Engineer: The target is the sulfur carrier protein ThiS from Moorella: MKVLLNGREEDVPTSVTIEQLLNSKKITPGAVIVVVNSEVVKRELWPDFVIKEQDQVEVIRIVGGG

The starting antibody Fv, numbered sequentially along each chain, is: VH: QVQLQESGGGLVQPRGSLKLSCAASGFTFSDYNMNWVRQAPGKGLEWVARILNEDSDYATYYADSVRDRFTISRDDSQSMLYLQMNNLKTEDTGIYYCVRFDEPFGAAYWGQGTTLTVSS VL: DIQLTQSPSSLAVSAGEKVTMNCKSSQNLLEKRYGKNLLAWYRQKPGQSPKLLIYWASDRASGVPDRFTGSGSGTDFTLTISSVQAEDLAVYYCKQDLSLTTFGGGTKLEIK

Here is the predicted structure of the unmutated complex.
Amino acid sequence: MKVLLNGREEDVPTSVTIEQLLNSKKITPGAVIVVVNSEVVKRELWPDFVIKEQDQVEVIRIVGGG
Amino acid sequence: QVQLQESGGGLVQPRGSLKLSCAASGFTFSDYNMNWVRQAPGKGLEWVARILNEDSDYATYYADSVRDRFTISRDDSQSMLYLQMNNLKTEDTGIYYCVRFDEPFGAAYWGQGTTLTVSS
Amino acid sequence: DIQLTQSPSSLAVSAGEKVTMNCKSSQNLLEKRYGKNLLAWYRQKPGQSPKLLIYWASDRASGVPDRFTGSGSGTDFTLTISSVQAEDLAVYYCKQDLSLTTFGGGTKLEIK
Repeated sequence: MKVLLNGREEDVPTSVTIEQLLNSKKITPGAVIVVVNSEVVKRELWPDFVIKEQDQVEVIRIVGGG
Repeated sequence: QVQLQESGGGLVQPRGSLKLSCAASGFTFSDYNMNWVRQAPGKGLEWVARILNEDSDYATYYADSVRDRFTISRDDSQSMLYLQMNNLKTEDTGIYYCVRFDEPFGAAYWGQGTTLTVSS
Repeated sequence: DIQLTQSPSSLAVSAGEKVTMNCKSSQNLLEKRYGKNLLAWYRQKPGQSPKLLIYWASDRASGVPDRFTGSGSGTDFTLTISSVQAEDLAVYYCKQDLSLTTFGGGTKLEIK
């Protein structure tokens, strides 16, 4: 399926979760904020948050405390 | 459980040098950005420095008051954070805390602090 | 450089009273990329390390009692304690993370 990841189209598995997407991109989860369709998704939700076709996903690296 | 333990504080003369250490346990240290925060006797909190994780190329940031005198570093293989302090001034006196800010996830972790005294 | 000004510098109240303290930022603290004000509140009890109370201006940290409420946006922020308890004797600091990190000067709360 197609999603927008940081403004670029990506092909990802259907039913992929945020946690699985971060792992597949080798993104370390400790210092990132994930925004899906302009809504922040908190870390405890990432294992169970299923990304949908054409979702806009932003992964933002934290420089400060957050 | 997350634990941070600072060490290496002591009494130093002005213009002297000292290196602080922080041992981290209970979490994957290499995943997180790390900070030093200090507190002068009877005064407020002052952020000192931050080092980012490997994914952010270990980028470093400093408060203006310590820029060019202090160097933050880390050893991910040993889960250690460091602060090399050079050209120390009396205003550098205080308690130095090792801190993992994790506020977007409802947490922050502070060590017990180590005391630096800069006095002639 | 973002400056945080806390007021009052100190106050004393009786147990059970409502307390309000303020933090004013020299710049807007809204992070537009995710719509959060990057303002936190910390409590430091005598002889202890600071403890996170509030992040993103109004979200309570884990295990923080609901008598602690953060509010405000942009440049003006408030910490409210709805019914002060004896254990709330502390200095309270606001902290911003929009540009580097800075703390306010603190508000000292005493219990009569």

Where does it sit?

Analyst: It surrounds the ThiS tail, I62 to G66, and reaches the loop around T28, the strand residues I33, I60 and R61, and the stretch from V40 to R43. All structures and outcomes here are computed, and none is measured.

Engineer: Take VH Y32I/VL D97L. The CDR-H1 tyrosine rests on target G30, while the CDR-L3 aspartate lies against G64 and G65, hydrogen bonding to the G65 backbone.

Analyst: The predicted effect is strongly negative. The pose shifts, the isoleucine only grazes target R43, and VH N33 loses its bond to the target's I62 backbone. Leucine keeps a main-chain bond to the tail, but its side chain cannot hydrogen bond, which may matter beside exposed glycines.

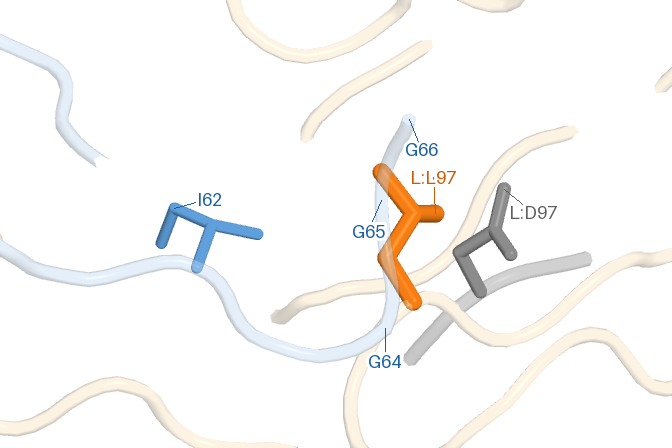
VL D97L beside target I62 and G64 to G66, with the old side chain gray, the new one orange and the target blue. These views use one predicted model apiece and draw its polar contacts as dashes; the text counts only contacts that most of the models share.

Engineer: What about VH Y32K/P104Y? Y32 touches target G30, and the CDR-H3 proline sits against I33 and G66.

Analyst: Computed binding is about level. Lysine bonds to the target's G30 backbone, and the new tyrosine adds contact with I62 and G65. Those gains may be offset by lysine's positive charge lying near target R43.

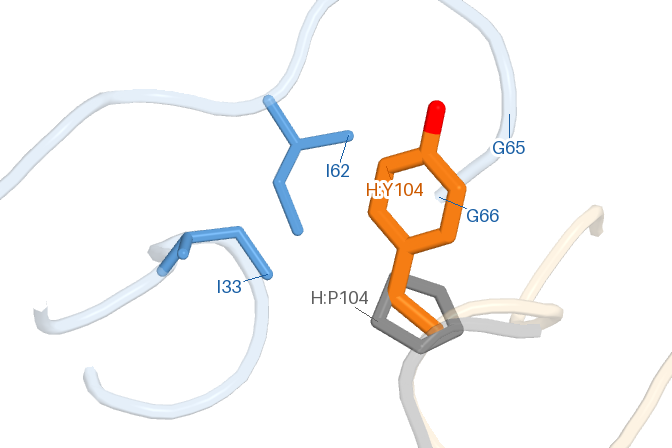
VH P104Y with target I33, I62, G65 and G66.

Engineer: In CDR-H2, VH N53 only brushes target T28 and A31, whereas D55 hydrogen bonds to T28 and forms a salt bridge with R61. How does VH N53S/D55Y fare?

Analyst: The calculation shows no real preference. Serine stays peripheral, and tyrosine lies across target I27, A31, V32 and R61. Broader packing seems to compensate for the lost polar bonds.

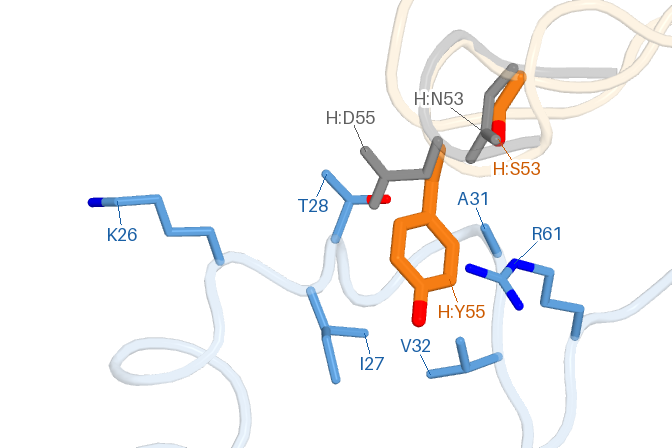
VH N53S/D55Y near target K26 to T28, A31, V32 and R61.

Engineer: And VH F105D/VL W56L? The CDR-H3 phenylalanine leans on target R43 and W46. The CDR-L2 tryptophan covers V40 and bonds to the G66 backbone.

Analyst: The calculation strongly disfavors it and finds no reliable pose. Leucine cannot donate tryptophan's hydrogen bond, a plausible cost, but both rings go together, so neither can be singled out.

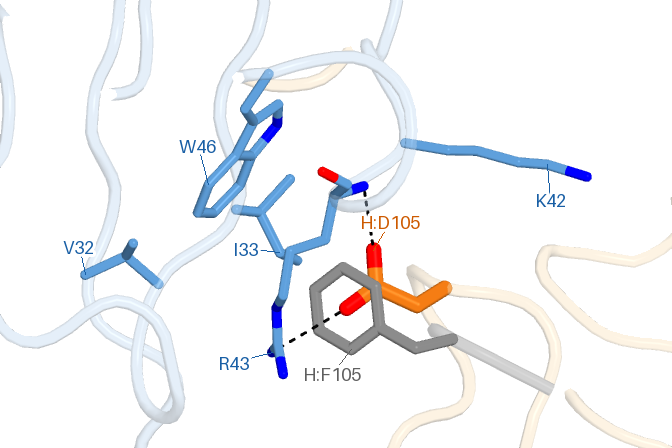
VH F105D with target V32, I33, K42, R43 and W46.

Engineer: Consider VH D55S/VL Y55Q. The aspartate holds target T28 and R61, and the framework tyrosine hydrogen bonds to K42.

Analyst: Computed binding drops sharply, leaving the placement uncertain. Serine probably offers neither aspartate's charge nor tyrosine's compensating surface, and glutamine may miss target K42.

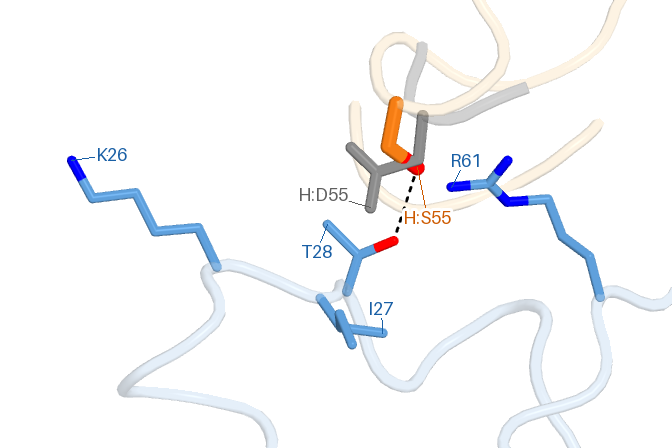
VH D55S beside target K26, I27, T28 and R61.

Engineer: How about VH D55Y/F105E, replacing the partner of target T28 and R61 along with the ring on R43 and W46?

Analyst: The predicted effect is neutral. Tyrosine rests on target T28 and R61, and glutamate lies along R43 without a salt bridge. A ring at VH 105 looks dispensable, at least in this pairing.

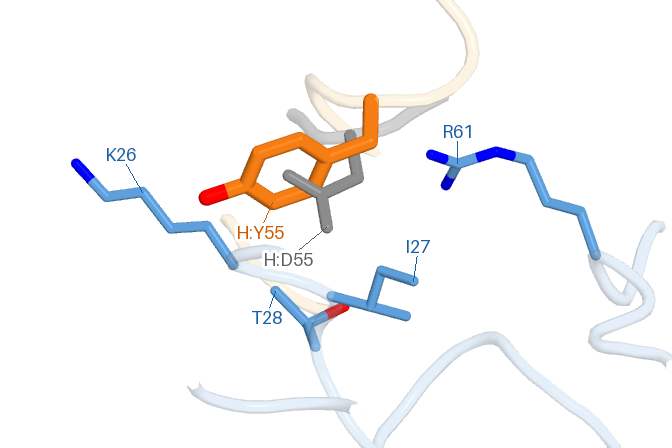
VH D55Y beside target K26, I27, T28 and R61.

Engineer: VL Y34, in CDR-L1, contacts target I33 and V40 and bonds to the G66 backbone. What does VL Y34D do alone?

Analyst: Its predicted effect is heavily negative, with no dependable pose. Aspartate is short and charged, so it probably leaves that hydrophobic patch uncovered, and it may repel the target's terminal carboxylate.

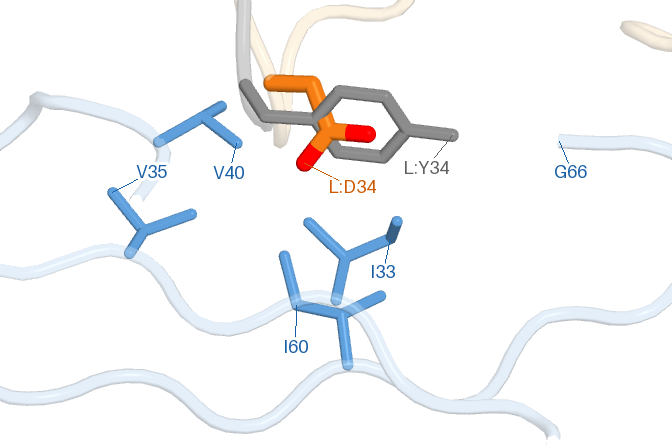
VL Y34D, laid onto the starting pose, with target I33, V35, V40, I60 and G66.

Engineer: And VH N33Y, where the CDR-H1 asparagine bonds to the backbone of target I62?

Analyst: Computed binding hardly moves. Tyrosine keeps that bond and adds packing on target A31 and I62, while VH R50 and L52 slip from target V63 to G64. Contacts appear to be traded with little net gain.

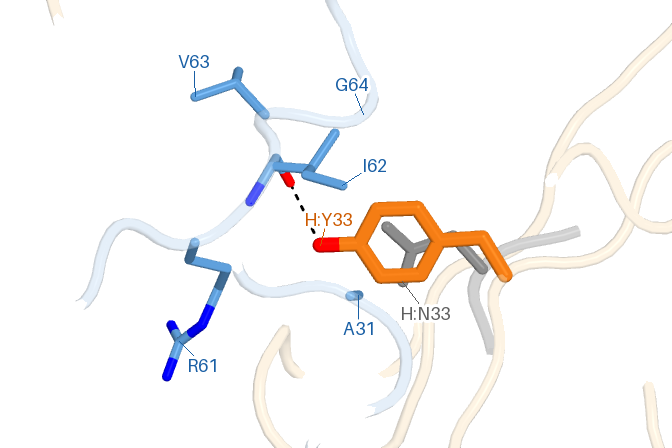
VH N33Y among target A31 and R61 to G64.

Engineer: What of VH Y32A/VL Y55R? These tyrosines meet target G30 and K42, respectively.

Analyst: The variant is strongly disfavored by the calculation, and no pose is trustworthy. Alanine gives up surface, and arginine would put a positive charge beside target K42. Either could be responsible.

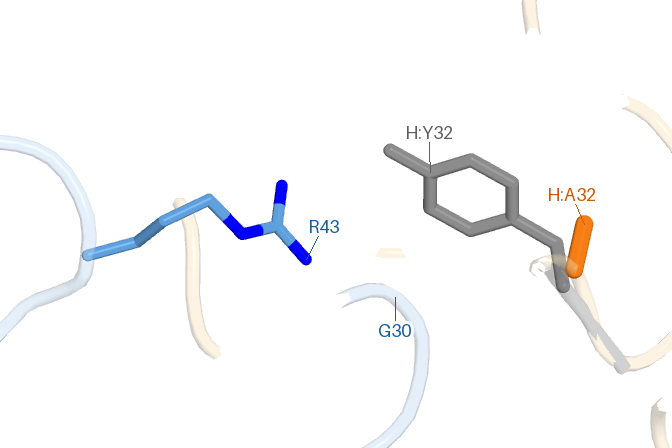
VH Y32A, laid onto the starting pose, with target G30 and R43.

Engineer: Take VH L52K/VL R33V. The CDR-H2 leucine packs against target V63, and the CDR-L1 arginine against I60.

Analyst: Computed binding goes down a long way. Valine still reaches target I60, but lysine only skims I62 and G64. VH R50 lets go of target V63, and VH N33 of I62. Losing the hydrophobic partner of V63 may dislodge the tail, though that swap is not isolated.

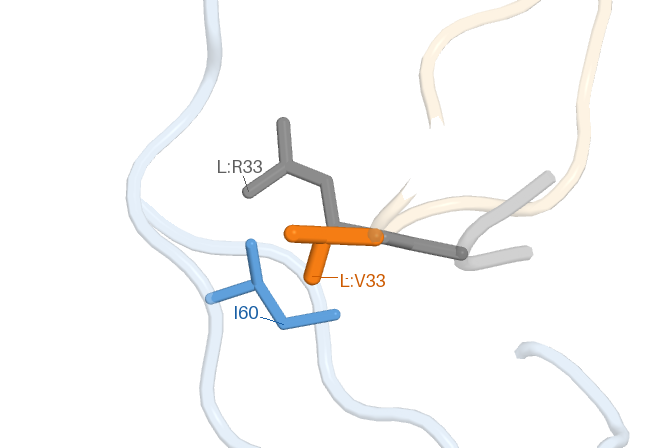
VL R33V beside target I60.

Engineer: What about VH F105V/VL S99D? The phenylalanine touches target R43 and W46, and the CDR-L3 serine has no lasting target contact.

Analyst: The predicted effect is positive, and this replaces the starting design as the current lead. Valine keeps contact with target R43, the aspartate finds no steady partner, and VL W56 now touches target I33. A smaller side chain may let the loops settle, but the contacts neither explain the gain well nor assign it to one swap.

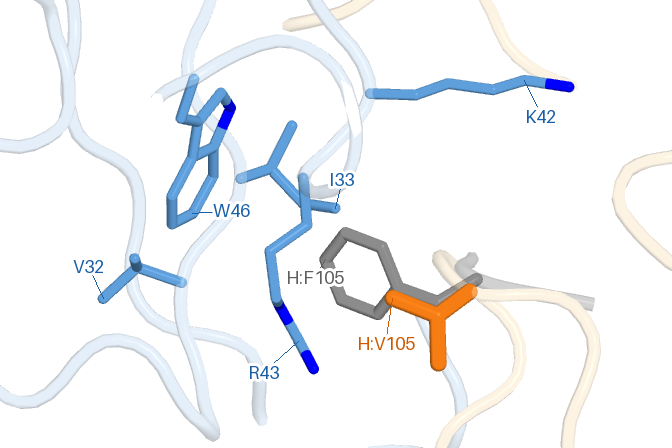
VH F105V with target V32, I33, K42, R43 and W46.

Engineer: On that background, how does VH D31Y fare? The CDR-H1 aspartate touches target T28.

Analyst: Computed binding goes up, making this the current lead. Tyrosine spans target T28 and P29. Aromatic rings pack well against proline, which likely explains the gain from this single swap.

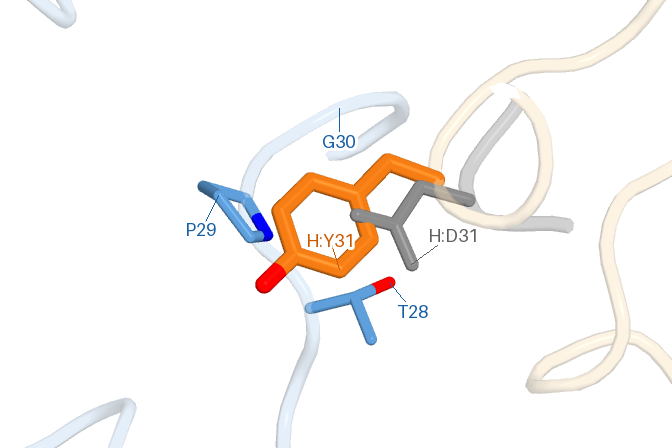
VH D31Y beside target T28, P29 and G30.

Engineer: Then VH Y31D/VL D97S? The tyrosine covers target T28 and P29, and the aspartate lies along G64 and G65, bonding to the latter's backbone.

Analyst: The calculation disfavors it. Contact with target P29 disappears. Serine retains the G65 bond, but VL Y34 and W56 lose theirs to target G66. Undoing the favored tyrosine could account for the decline, so serine's share is unclear.

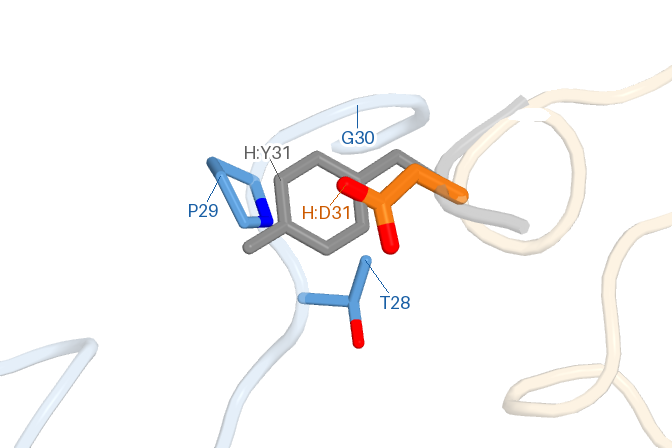
VH Y31D beside target T28, P29 and G30.

Engineer: Suppose the same reversal comes as VH Y31D/V105H, taking the ring off target T28 and P29 and replacing the valine against R43.

Analyst: Here the predicted effect is large and negative. Histidine bonds to the target's V32 backbone and touches R43, yet P29 is uncovered and VL Y34 loses its bond to target G66. The drop seems greater than the reversal alone would give, suggesting that histidine fits poorly here.

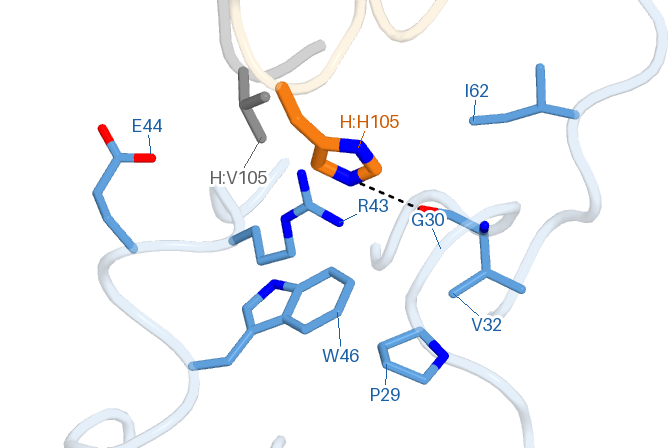
VH V105H among target P29, G30, V32, R43, E44, W46 and I62.

Engineer: What about VH R50T/VL R33Y? The CDR-H2 arginine packs on target V63 and bonds to its backbone, and the VL arginine touches I60.

Analyst: Computed binding falls steeply, with no convincing pose. Threonine is probably too short to reach the tail as arginine does, although the VL swap may contribute.

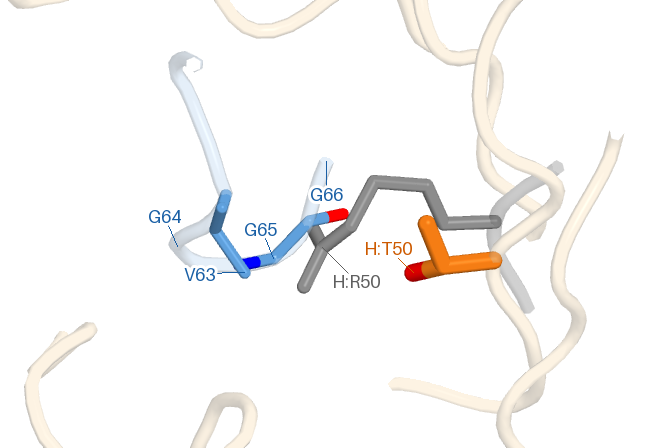
VH R50T beside target V63 to G66.

Engineer: Consider VH S56D/P104H. The CDR-H2 serine is just within reach of target R61, and the proline rests on I33 and G66.

Analyst: This pair is favored by the calculation and becomes the current lead. Aspartate forms a salt bridge with target R61, which VH N53 now hydrogen bonds to as well. Histidine keeps proline's contacts, adds target I62 and bonds to the G65 backbone. VL D59 loses its salt bridge to target K42. Both swaps plausibly help, but tyrosine made similar contacts at VH 104 in a neutral variant, so histidine's share is uncertain.

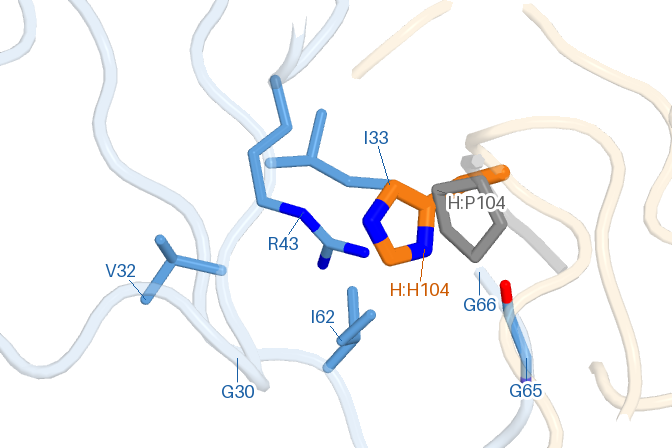
VH P104H among target G30, V32, I33, R43, I62, G65 and G66.

Engineer: And VH Y32N/R50W? The tyrosine now touches target G30 and R43, and the arginine still grips V63.

Analyst: The predicted effect is strongly negative. Asparagine scarcely meets target G30, and tryptophan lies on G64 and G65. VH N33 moves its hydrogen bonding from target I62 and V63 to G64, and VH L52 loses target V63. The tail appears to slide out of register, perhaps for want of the arginine's bond.

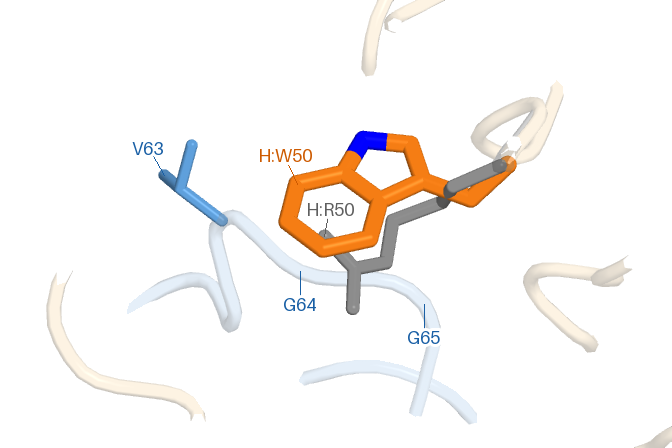
VH R50W beside target V63, G64 and G65.

Engineer: Which design comes out best overall?

Analyst: The one carrying VH D31Y/S56D/P104H/F105V and VL S99D. Its computed binding is far above the start, and its interface is confidently predicted: VH: QVQLQESGGGLVQPRGSLKLSCAASGFTFSYYNMNWVRQAPGKGLEWVARILNEDDDYATYYADSVRDRFTISRDDSQSMLYLQMNNLKTEDTGIYYCVRFDEHVGAAYWGQGTTLTVSS VL: DIQLTQSPSSLAVSAGEKVTMNCKSSQNLLEKRYGKNLLAWYRQKPGQSPKLLIYWASDRASGVPDRFTGSGSGTDFTLTISSVQAEDLAVYYCKQDLDLTTFGGGTKLEIK

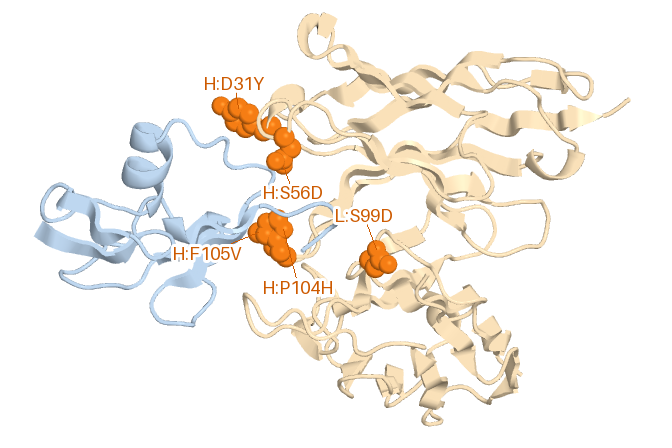
The whole final complex, with ThiS pale blue, the antibody pale orange and the side chains that differ from the start as orange spheres.

Engineer: So what does ThiS want from a binder?

Analyst: Above all, the predictions favor holding its tail by the backbone, since glycines offer no side chains to grip. VH N33, R50 and H104 and VL Y34, W56 and D97 supply those hydrogen bonds, while VH L52 and Y61 give target V63 a hydrophobic seat. Around the tail, they favor aromatic rings at VL 34 over target I33 and V40 and at VH 31 over target P29. The best design also offers target R61 the acidic VH D55 and D56, though tyrosine is tolerated at VH 55, and sets a compact valine at VH 105 against target R43.

The clearest thing to avoid is aspartate at VL 34. On evidence from paired swaps, the predictions also disfavor replacing VH R50, VL Y55 or VL W56, shrinking VH Y32, and putting lysine at VH 52, histidine at VH 105 or leucine at VL 97. Added contacts appear to count for little if the tail slips from its place.